Q: How does a small helical binder grip a surface where greasy methionines and aromatic rings lie among polar side chains and exposed backbone? The target is the HTH HARE-type domain of the probable DNA-directed RNA polymerase subunit delta from Oceanobacillus iheyensis.

Target sequence: LSMIELGVKILKEENKAMNYKVIFNKIAELKDFTDEQKQNMMAQFYTDMNVDGRFLTLGSGMWGLKRW

Starting minibinder: SKEEKVELLKRLEEYLKKEKEKYVFNDKEKEAIERVIDAVENAAYLVAEMPKDLFPVFAKAIKETIEIFLKQISPDSIAYKILKKVLDELKAN

In silico complex, binder last:
């Protein structure tokens, strides 16, 4: 399951906006990323969220799903 | 410094917001500018919030986001020039 699909799943389960750091940390645990991998994967996930139409931000680092 | 990089991101956000209001953009151009504003605004907050300096991480992500949108916008457009300026500023860091 891709990082972006995990992000959608995590937000659906939480059912409210979450801080980007919390979302990514949950993905990192599920994917078992090493500390060394996290920076590159964090950049990729942020890019993916910005270009994916299913996500929106409430500002202050908080993200949710657009259909909410 | 981290503070200087947060301030850079805040200046880029302000620039984008001002330029967005100066011109009329088509739907694709408007969406691209708005998504970059969102990315820059949230990155400034996240860089400031985190104890580790993650500016390189978020700057890389914002640059990649802009590059994706630039492929979808006419190189002759004002929107392209605006986003390219932000991209170039981030590359200088």
């Amino acid at each position: 399951l891709s990082m972006i699909e995990l992000g959608v799943k995590i937000l659906k389960e939480e059912n409210k906006a979450m801080n980007y750091k919390v979302i990514f940390n949950k993905i990192a645990e599920l994917k078992d990323f090493t500390d060394e991998q996290k920076q590159n994967m964090m950049a990729q996930f942020y890019t993916d969220m910005n270009v994916d139409g299913r996500f929106l931000t409430l500002g202050s680092g908080m993200w949710g799903l657009k259909r909410w | 410094s981290k503070e200087e990089k947060v301030e850079l991101l805040k200046r880029l956000e302000e620039y984008l917001k001002k330029e967005k209001e100066k011109y009329v953009f088509n739907d694709k151009e408007k969406e691209a500018i708005e998504r970059v504003i969102d990315a820059v605004e949230n990155a400034a907050y996240l860089v400031a919030e985190m104890p580790k300096d993650l500016f390189p991480v978020f700057a890389k992500a914002i640059k990649e986001t802009i590059e994706i949108f630039l492929k979808q916008i006419s190189p002759d457009s004002i929107a392209y020039k605006i986003l390219k300026k932000v991209l170039d500023e981030l590359k200088a860091n």

A: It has to cover the nonpolar patches while supplying hydrogen bonds to the polar groups it shields from water. All structures and outcomes here are computed predictions, not laboratory measurements.

On the binder's helix 2, Arg35 hydrogen-bonds to the target backbone at Met49, Asn50, Asp52 and Phe55, and Asn42 bonds to target Thr57 and Gly61. On helix 3, binder Phe58 rests against target Tyr20, Met42 and Tyr46.

Q: What does Val57Thr do in the binder's helix 3?

A: It is predicted to be harmless, and the starting design remains the running best. Valine touches target Gln39, Met42 and Ala43. Threonine loses Gln39 but keeps the others, probably because its branched shape is so similar.

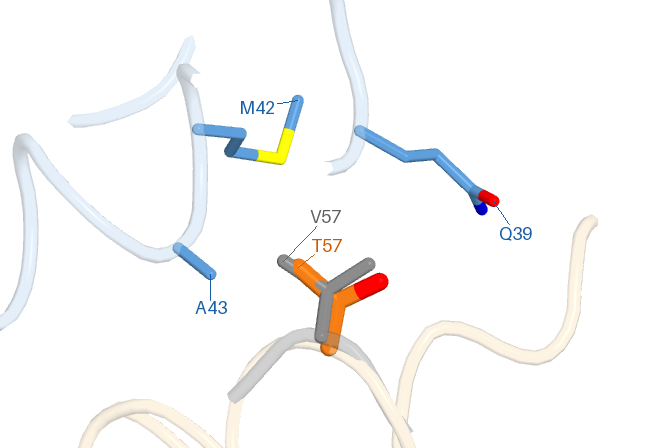
Val57Thr beside target Gln39, Met42 and Ala43, with the old side chain gray, the new one orange and the target blue. In every panel, a dashed line is a polar contact in that particular model; the text counts only contacts that most of the models share.

Q: And Glu49Lys + Leu54Tyr + Ala59Ser?

A: This variant slightly outperforms in silico and becomes the running best. Loop position 49 gives up its salt bridge to target Lys21, Tyr54 meets target Met42 as leucine did, and position 59 still has no lasting contact. Binder Glu41 gains a bond to target Ser60's backbone, but no single swap can be credited.

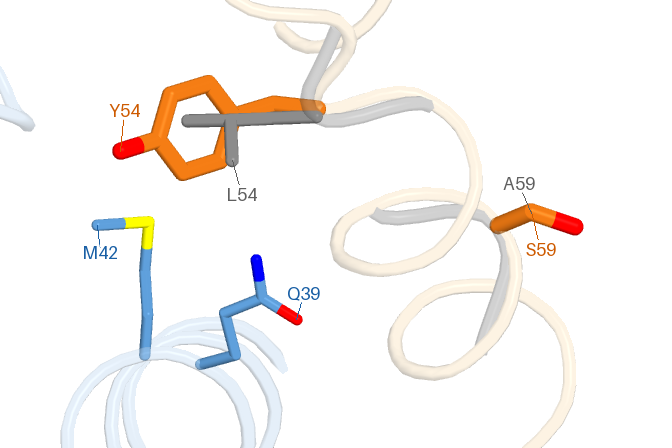
Leu54Tyr and Ala59Ser with target Gln39 and Met42.

Q: How about Glu41Ser + Val57Thr + Glu64Leu?

A: It is inferior by the score and is dropped. Thr57 gains a hydrogen bond to target Gln39, but Ser41 loses the bond to target Ser60, and Leu64 only touches target Thr47, where glutamate bonded. Those polar losses may outweigh the gain.

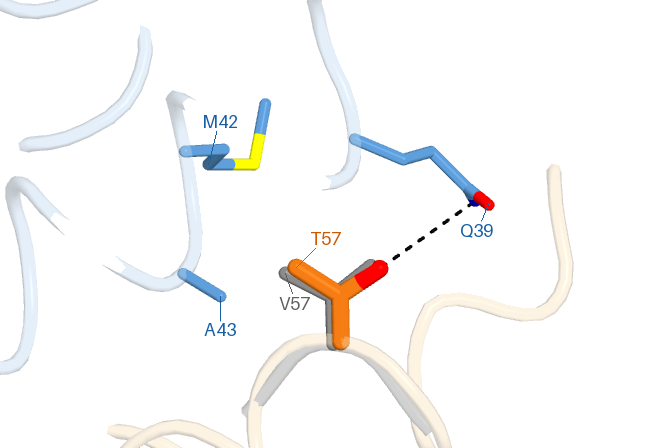
Val57Thr with target Gln39, Met42 and Ala43.

Q: What comes of Glu41Lys + Thr65Gln + Phe69Lys?

A: It is far less likely to bind, by the model. The old residues engaged target Ser60, Asn50 and Val51, respectively, and the variant has no reliable placement. Putting a charge where phenylalanine covered a valine is one plausible cost.

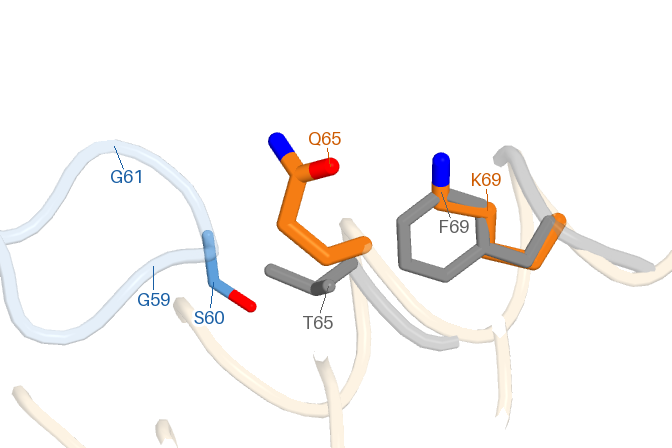
Thr65Gln and Phe69Lys with target Gly59, Ser60 and Gly61.

Q: What about Asp53Asn, early in helix 3?

A: It is slightly superior by the score and joins the running best. The swap removes a negative charge, but neither residue steadily touches the target, so contacts don't explain the gain.

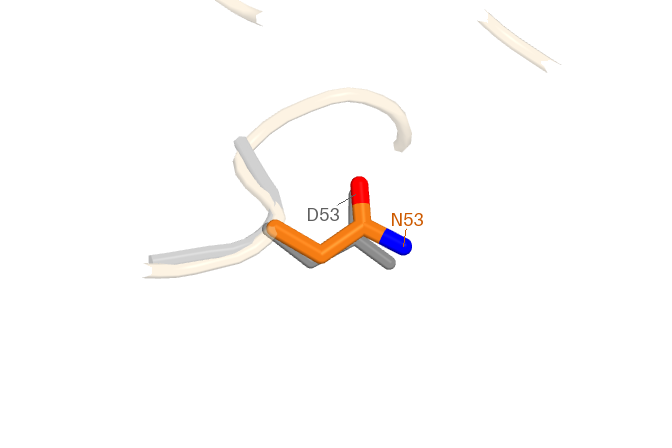
Asp53Asn, with no target residue near enough to draw.

Q: And Asp38Asn + Met50Asp + Ala61Gly?

A: The variant ties in silico, so the running best stands. Asn38 still meets target Thr57, while Asp50 loses methionine's contact with target Lys21. Gly61 keeps the backbone bond to target Thr47 but lacks the methyl that touched Ala43 and Tyr46. New contacts, such as binder Leu46 with target Lys21, may compensate.

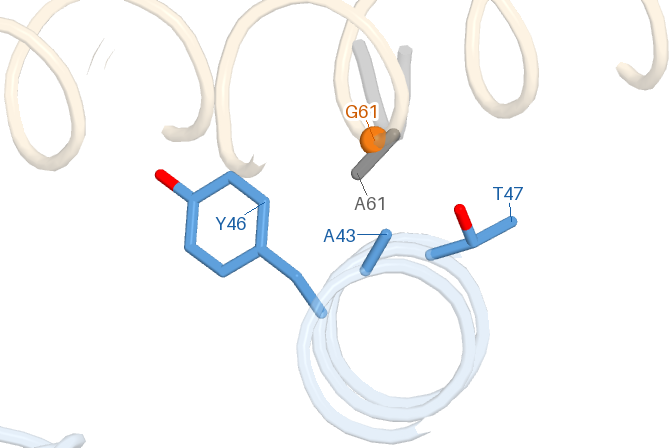
Ala61Gly with target Ala43, Tyr46 and Thr47.

Q: What does Ala61Met do at that same position?

A: It is predicted to weaken binding greatly, and no trustworthy complex emerges. Alanine sits against target Ala43 and Tyr46 with its backbone bonded to Thr47, so there is probably no room for a long side chain.

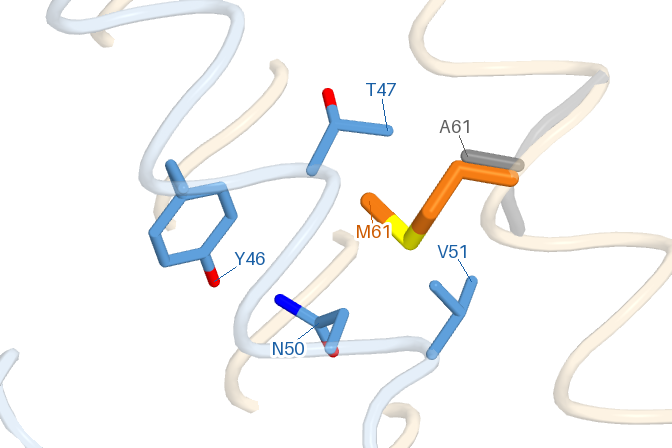
Ala61Met with target Tyr46, Thr47, Asn50 and Val51.

Q: How does Glu41Arg + Ala61Gly + Ile68Glu fare?

A: It underperforms badly in silico, leaving its position on the target uncertain. Gly61 was tolerated in another combination, so suspicion falls on reversing the charge beside target Ser60, or on placing a carboxylate where isoleucine covered target Val51.

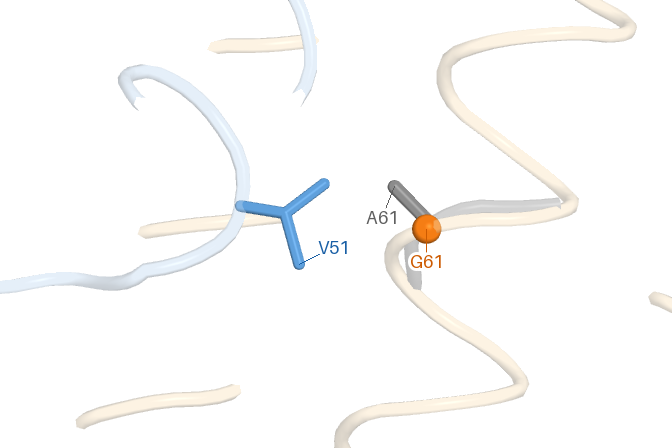
Ala61Gly with target Val51.

Q: And Tyr54Val?

A: That swap is predicted to be harmful. Tyrosine reached target Met42, whereas valine seems too short, and binder Glu41 and Asn42 also lose their bonds to target Ser60. The cost may be shared, since earlier variants lost this Met42 contact without penalty.

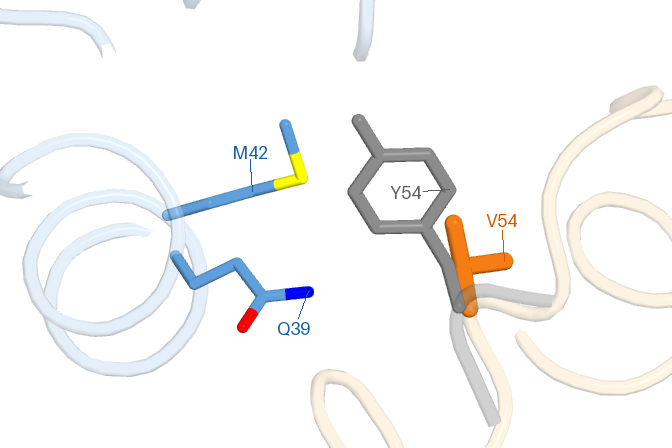
Tyr54Val with target Gln39 and Met42.

Q: What about Arg35Asn + Ala39Ile + Glu41Thr, all in helix 2?

A: The variant is far inferior by the score, with no dependable docking. Asparagine probably cannot span the target backbone oxygens that suit arginine's long, positive side chain. Isoleucine may also crowd target Tyr46, which bonded to binder Ala39's backbone, and threonine may fall short of target Ser60.

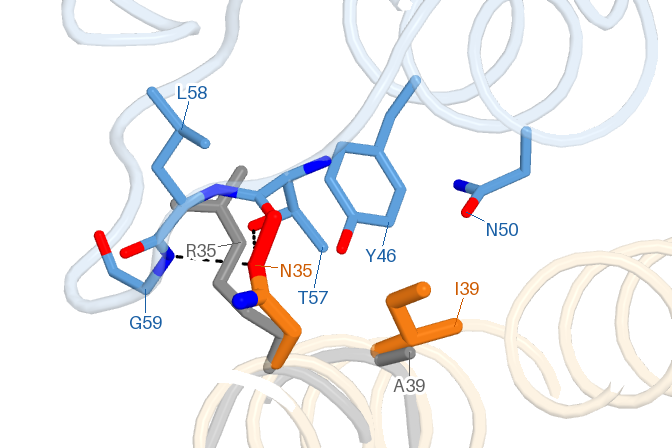
Arg35Asn and Ala39Ile with target Tyr46, Asn50 and Thr57.

Q: And Ala39Met + Asn42Phe + Ala61Gly?

A: Binding is predicted to weaken sharply, and the new contacts are unresolved. Binder Asn42 lay against target Trp63, bonding to Thr57 and the backbone of Ser60 and Gly61. A phenyl ring cannot supply those bonds, and methionine adds bulk near target Tyr46. Either could be responsible.

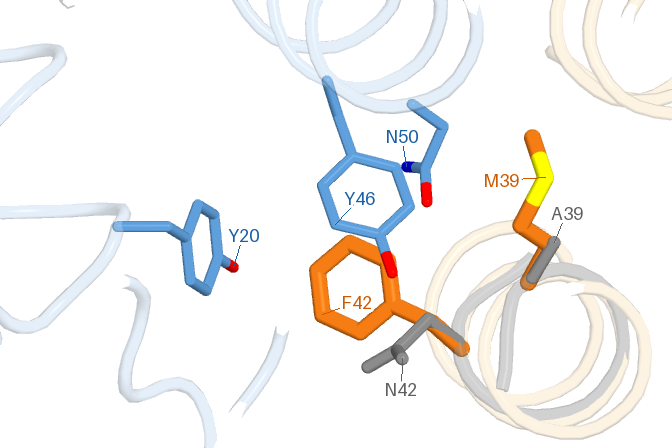
Asn42Phe and Ala39Met with target Tyr20, Tyr46 and Asn50.

Q: What happens with Ala43Ile + Thr65Trp + Phe69Trp?

A: It underperforms by a wide margin in silico. The original residues met target Tyr46, Asn50 and Val51, respectively. Each replacement is larger, which suggests crowding, though the modelled complex is too uncertain to show where.

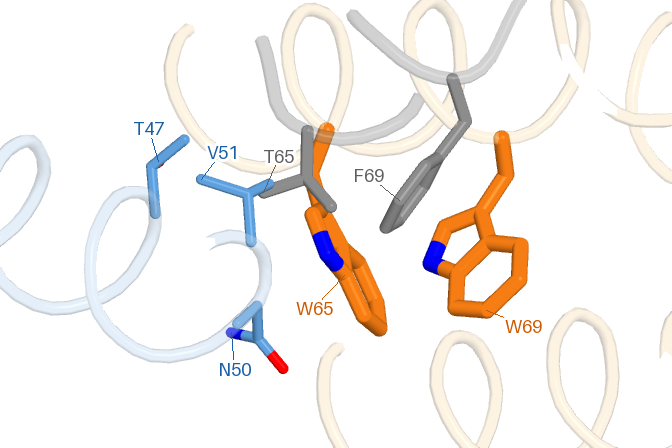
Thr65Trp and Phe69Trp with target Thr47, Asn50 and Val51.

Q: How about Arg35Val + Met50Gln + Tyr54Ser?

A: The model finds it much less likely to bind and cannot place it reliably. Valine cannot reproduce arginine's bonds to the target backbone, a likely cost. The other swaps put polar groups where methionine and tyrosine touched target Lys21 and Met42.

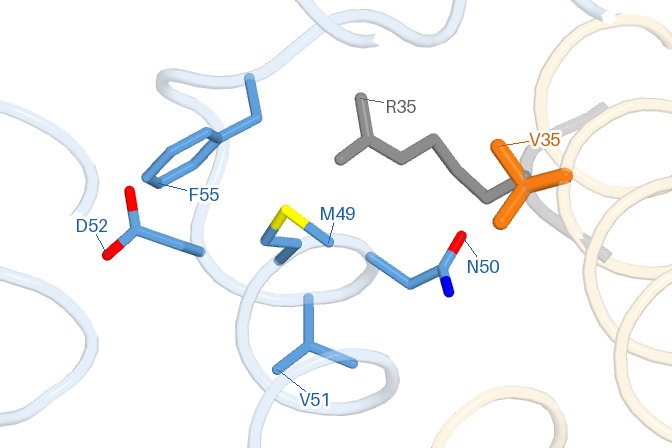
Arg35Val with target Met49, Asn50, Asp52 and Phe55.

Q: And Arg35Tyr + Asn42Phe + Val57Ala?

A: This combination is predicted to be very harmful, with no settled binding mode. Rings replace both of helix 2's main hydrogen-bonding side chains, probably undoing their hold on the target backbone. Alanine also offers less surface to target Met42.

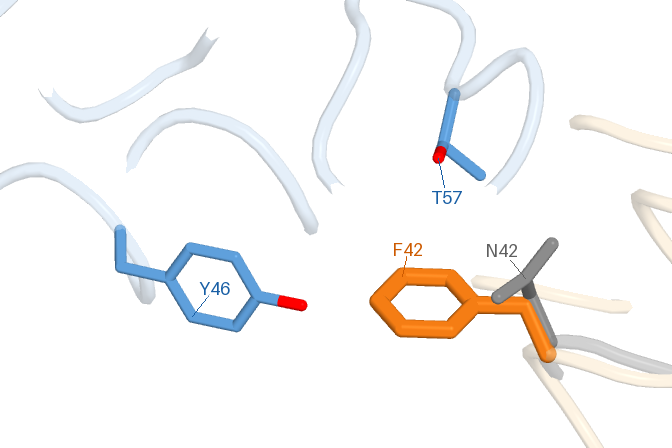
Asn42Phe with target Tyr46 and Thr57.

Q: What does Val57Ala + Lys60Asn + Phe69Lys do along helix 3?

A: By the score it is greatly inferior, and its placement is unreliable. Valine covered target Met42 and Ala43, lysine bonded to target Asn40, and phenylalanine covered target Val51. Shorter or charged replacements plausibly loosen that whole face.

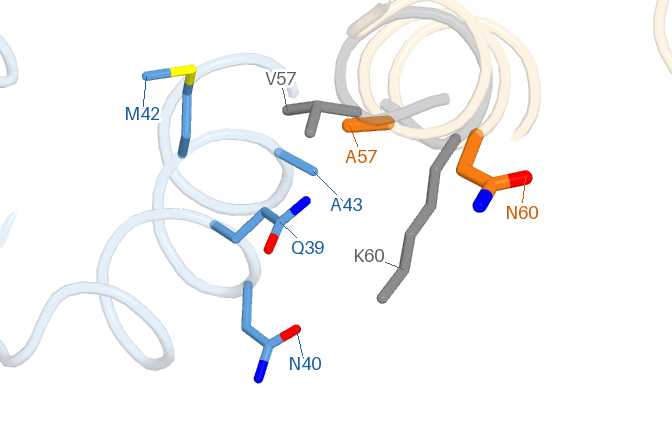
Val57Ala and Lys60Asn with target Gln39, Asn40, Met42 and Ala43.

Q: And Asp38Leu + Ala43Trp + Lys60Phe?

A: It heavily underperforms in silico, yielding no credible arrangement. Tryptophan may not fit where binder Ala43's backbone bonded to target Tyr46. The other swaps set greasy groups beside polar target Thr57 and Asn40, which could also contribute.

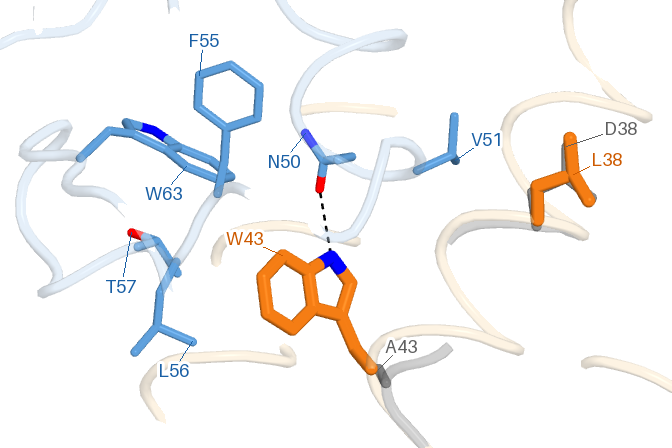
Ala43Trp and Asp38Leu with target Asn50, Phe55, Thr57 and Trp63.

Q: What about Leu46Phe in helix 2?

A: It is predicted to weaken binding severely, and the new contacts cannot be trusted. Leucine nestles against target Tyr20 and Gly61. Both side chains are hydrophobic, so the trouble is probably the ring's size and rigid shape.

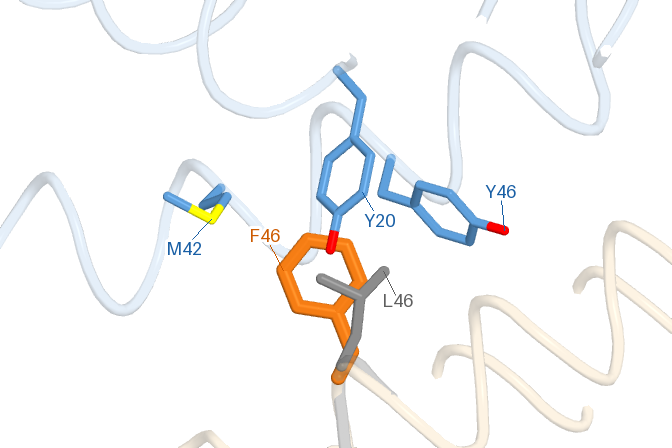
Leu46Phe with target Tyr20, Met42 and Tyr46.

Q: How does Met50Asp + Ala61Gly + Glu64Gly fare?

A: It outperforms in silico and becomes the running best. Asp50 leaves target Lys21, which binder Leu46 and Tyr54 now engage. Gly61 keeps its backbone bond to target Thr47, while Gly64 only grazes that residue, where glutamate bonded. Smaller side chains may let the helix settle better. The first two swaps tied when combined with Asp38Asn, so either adding Gly64 or keeping Asp38 could matter.

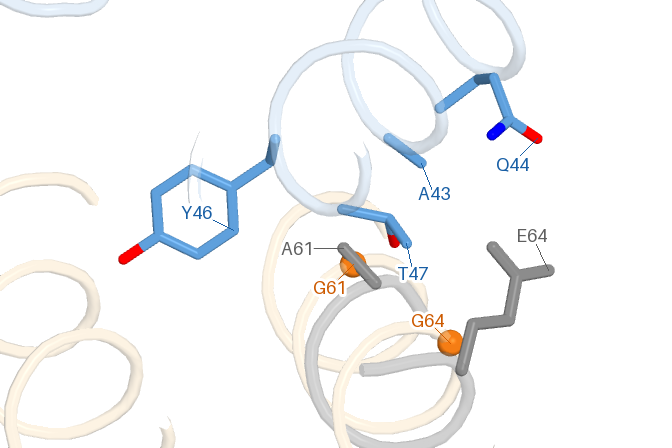
Ala61Gly and Glu64Gly with target Ala43, Gln44, Tyr46 and Thr47.

Q: Which design is best overall?

A: That one, which carries Glu49Lys + Met50Asp + Asp53Asn + Leu54Tyr + Ala59Ser + Ala61Gly + Glu64Gly. It is far superior to the start by the score, and its interface is confidently predicted.

Final sequence: SKEEKVELLKRLEEYLKKEKEKYVFNDKEKEAIERVIDAVENAAYLVAKDPKNYFPVFSKGIKGTIEIFLKQISPDSIAYKILKKVLDELKAN

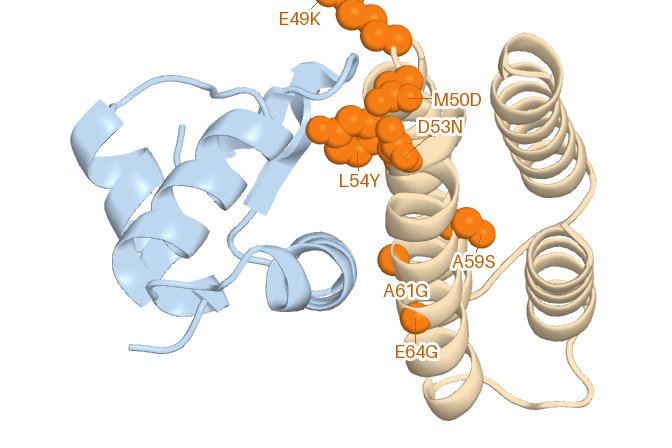
The final complex, with the target pale blue, the binder pale orange and side chains that differ from the start as orange spheres.

Q: So what does this target want from a binder?

A: The predictions favor polar anchors on helix 2: Arg35 for the target backbone at Asp52 and Phe55, and Asn42 for target Thr57 and Gly61. They also favor nonpolar cover, with binder Leu46 against target Tyr20, binder Tyr54, Val57 and Phe58 around target Met42, and binder Ile68 and Phe69 over target Val51. Support for the anchors and the Val51 patch comes from combined swaps, and for Phe58 from contacts alone.

Near target Tyr46 and Thr47, they favor small binder residues: glycine or alanine at 61, and probably alanine at 39 and 43. Binder position 57 tolerates threonine. The predictions argue against methionine at 61, phenylalanine at 46 and valine at 54 and, more tentatively, against replacing either anchor or putting a charge at 68 or 69.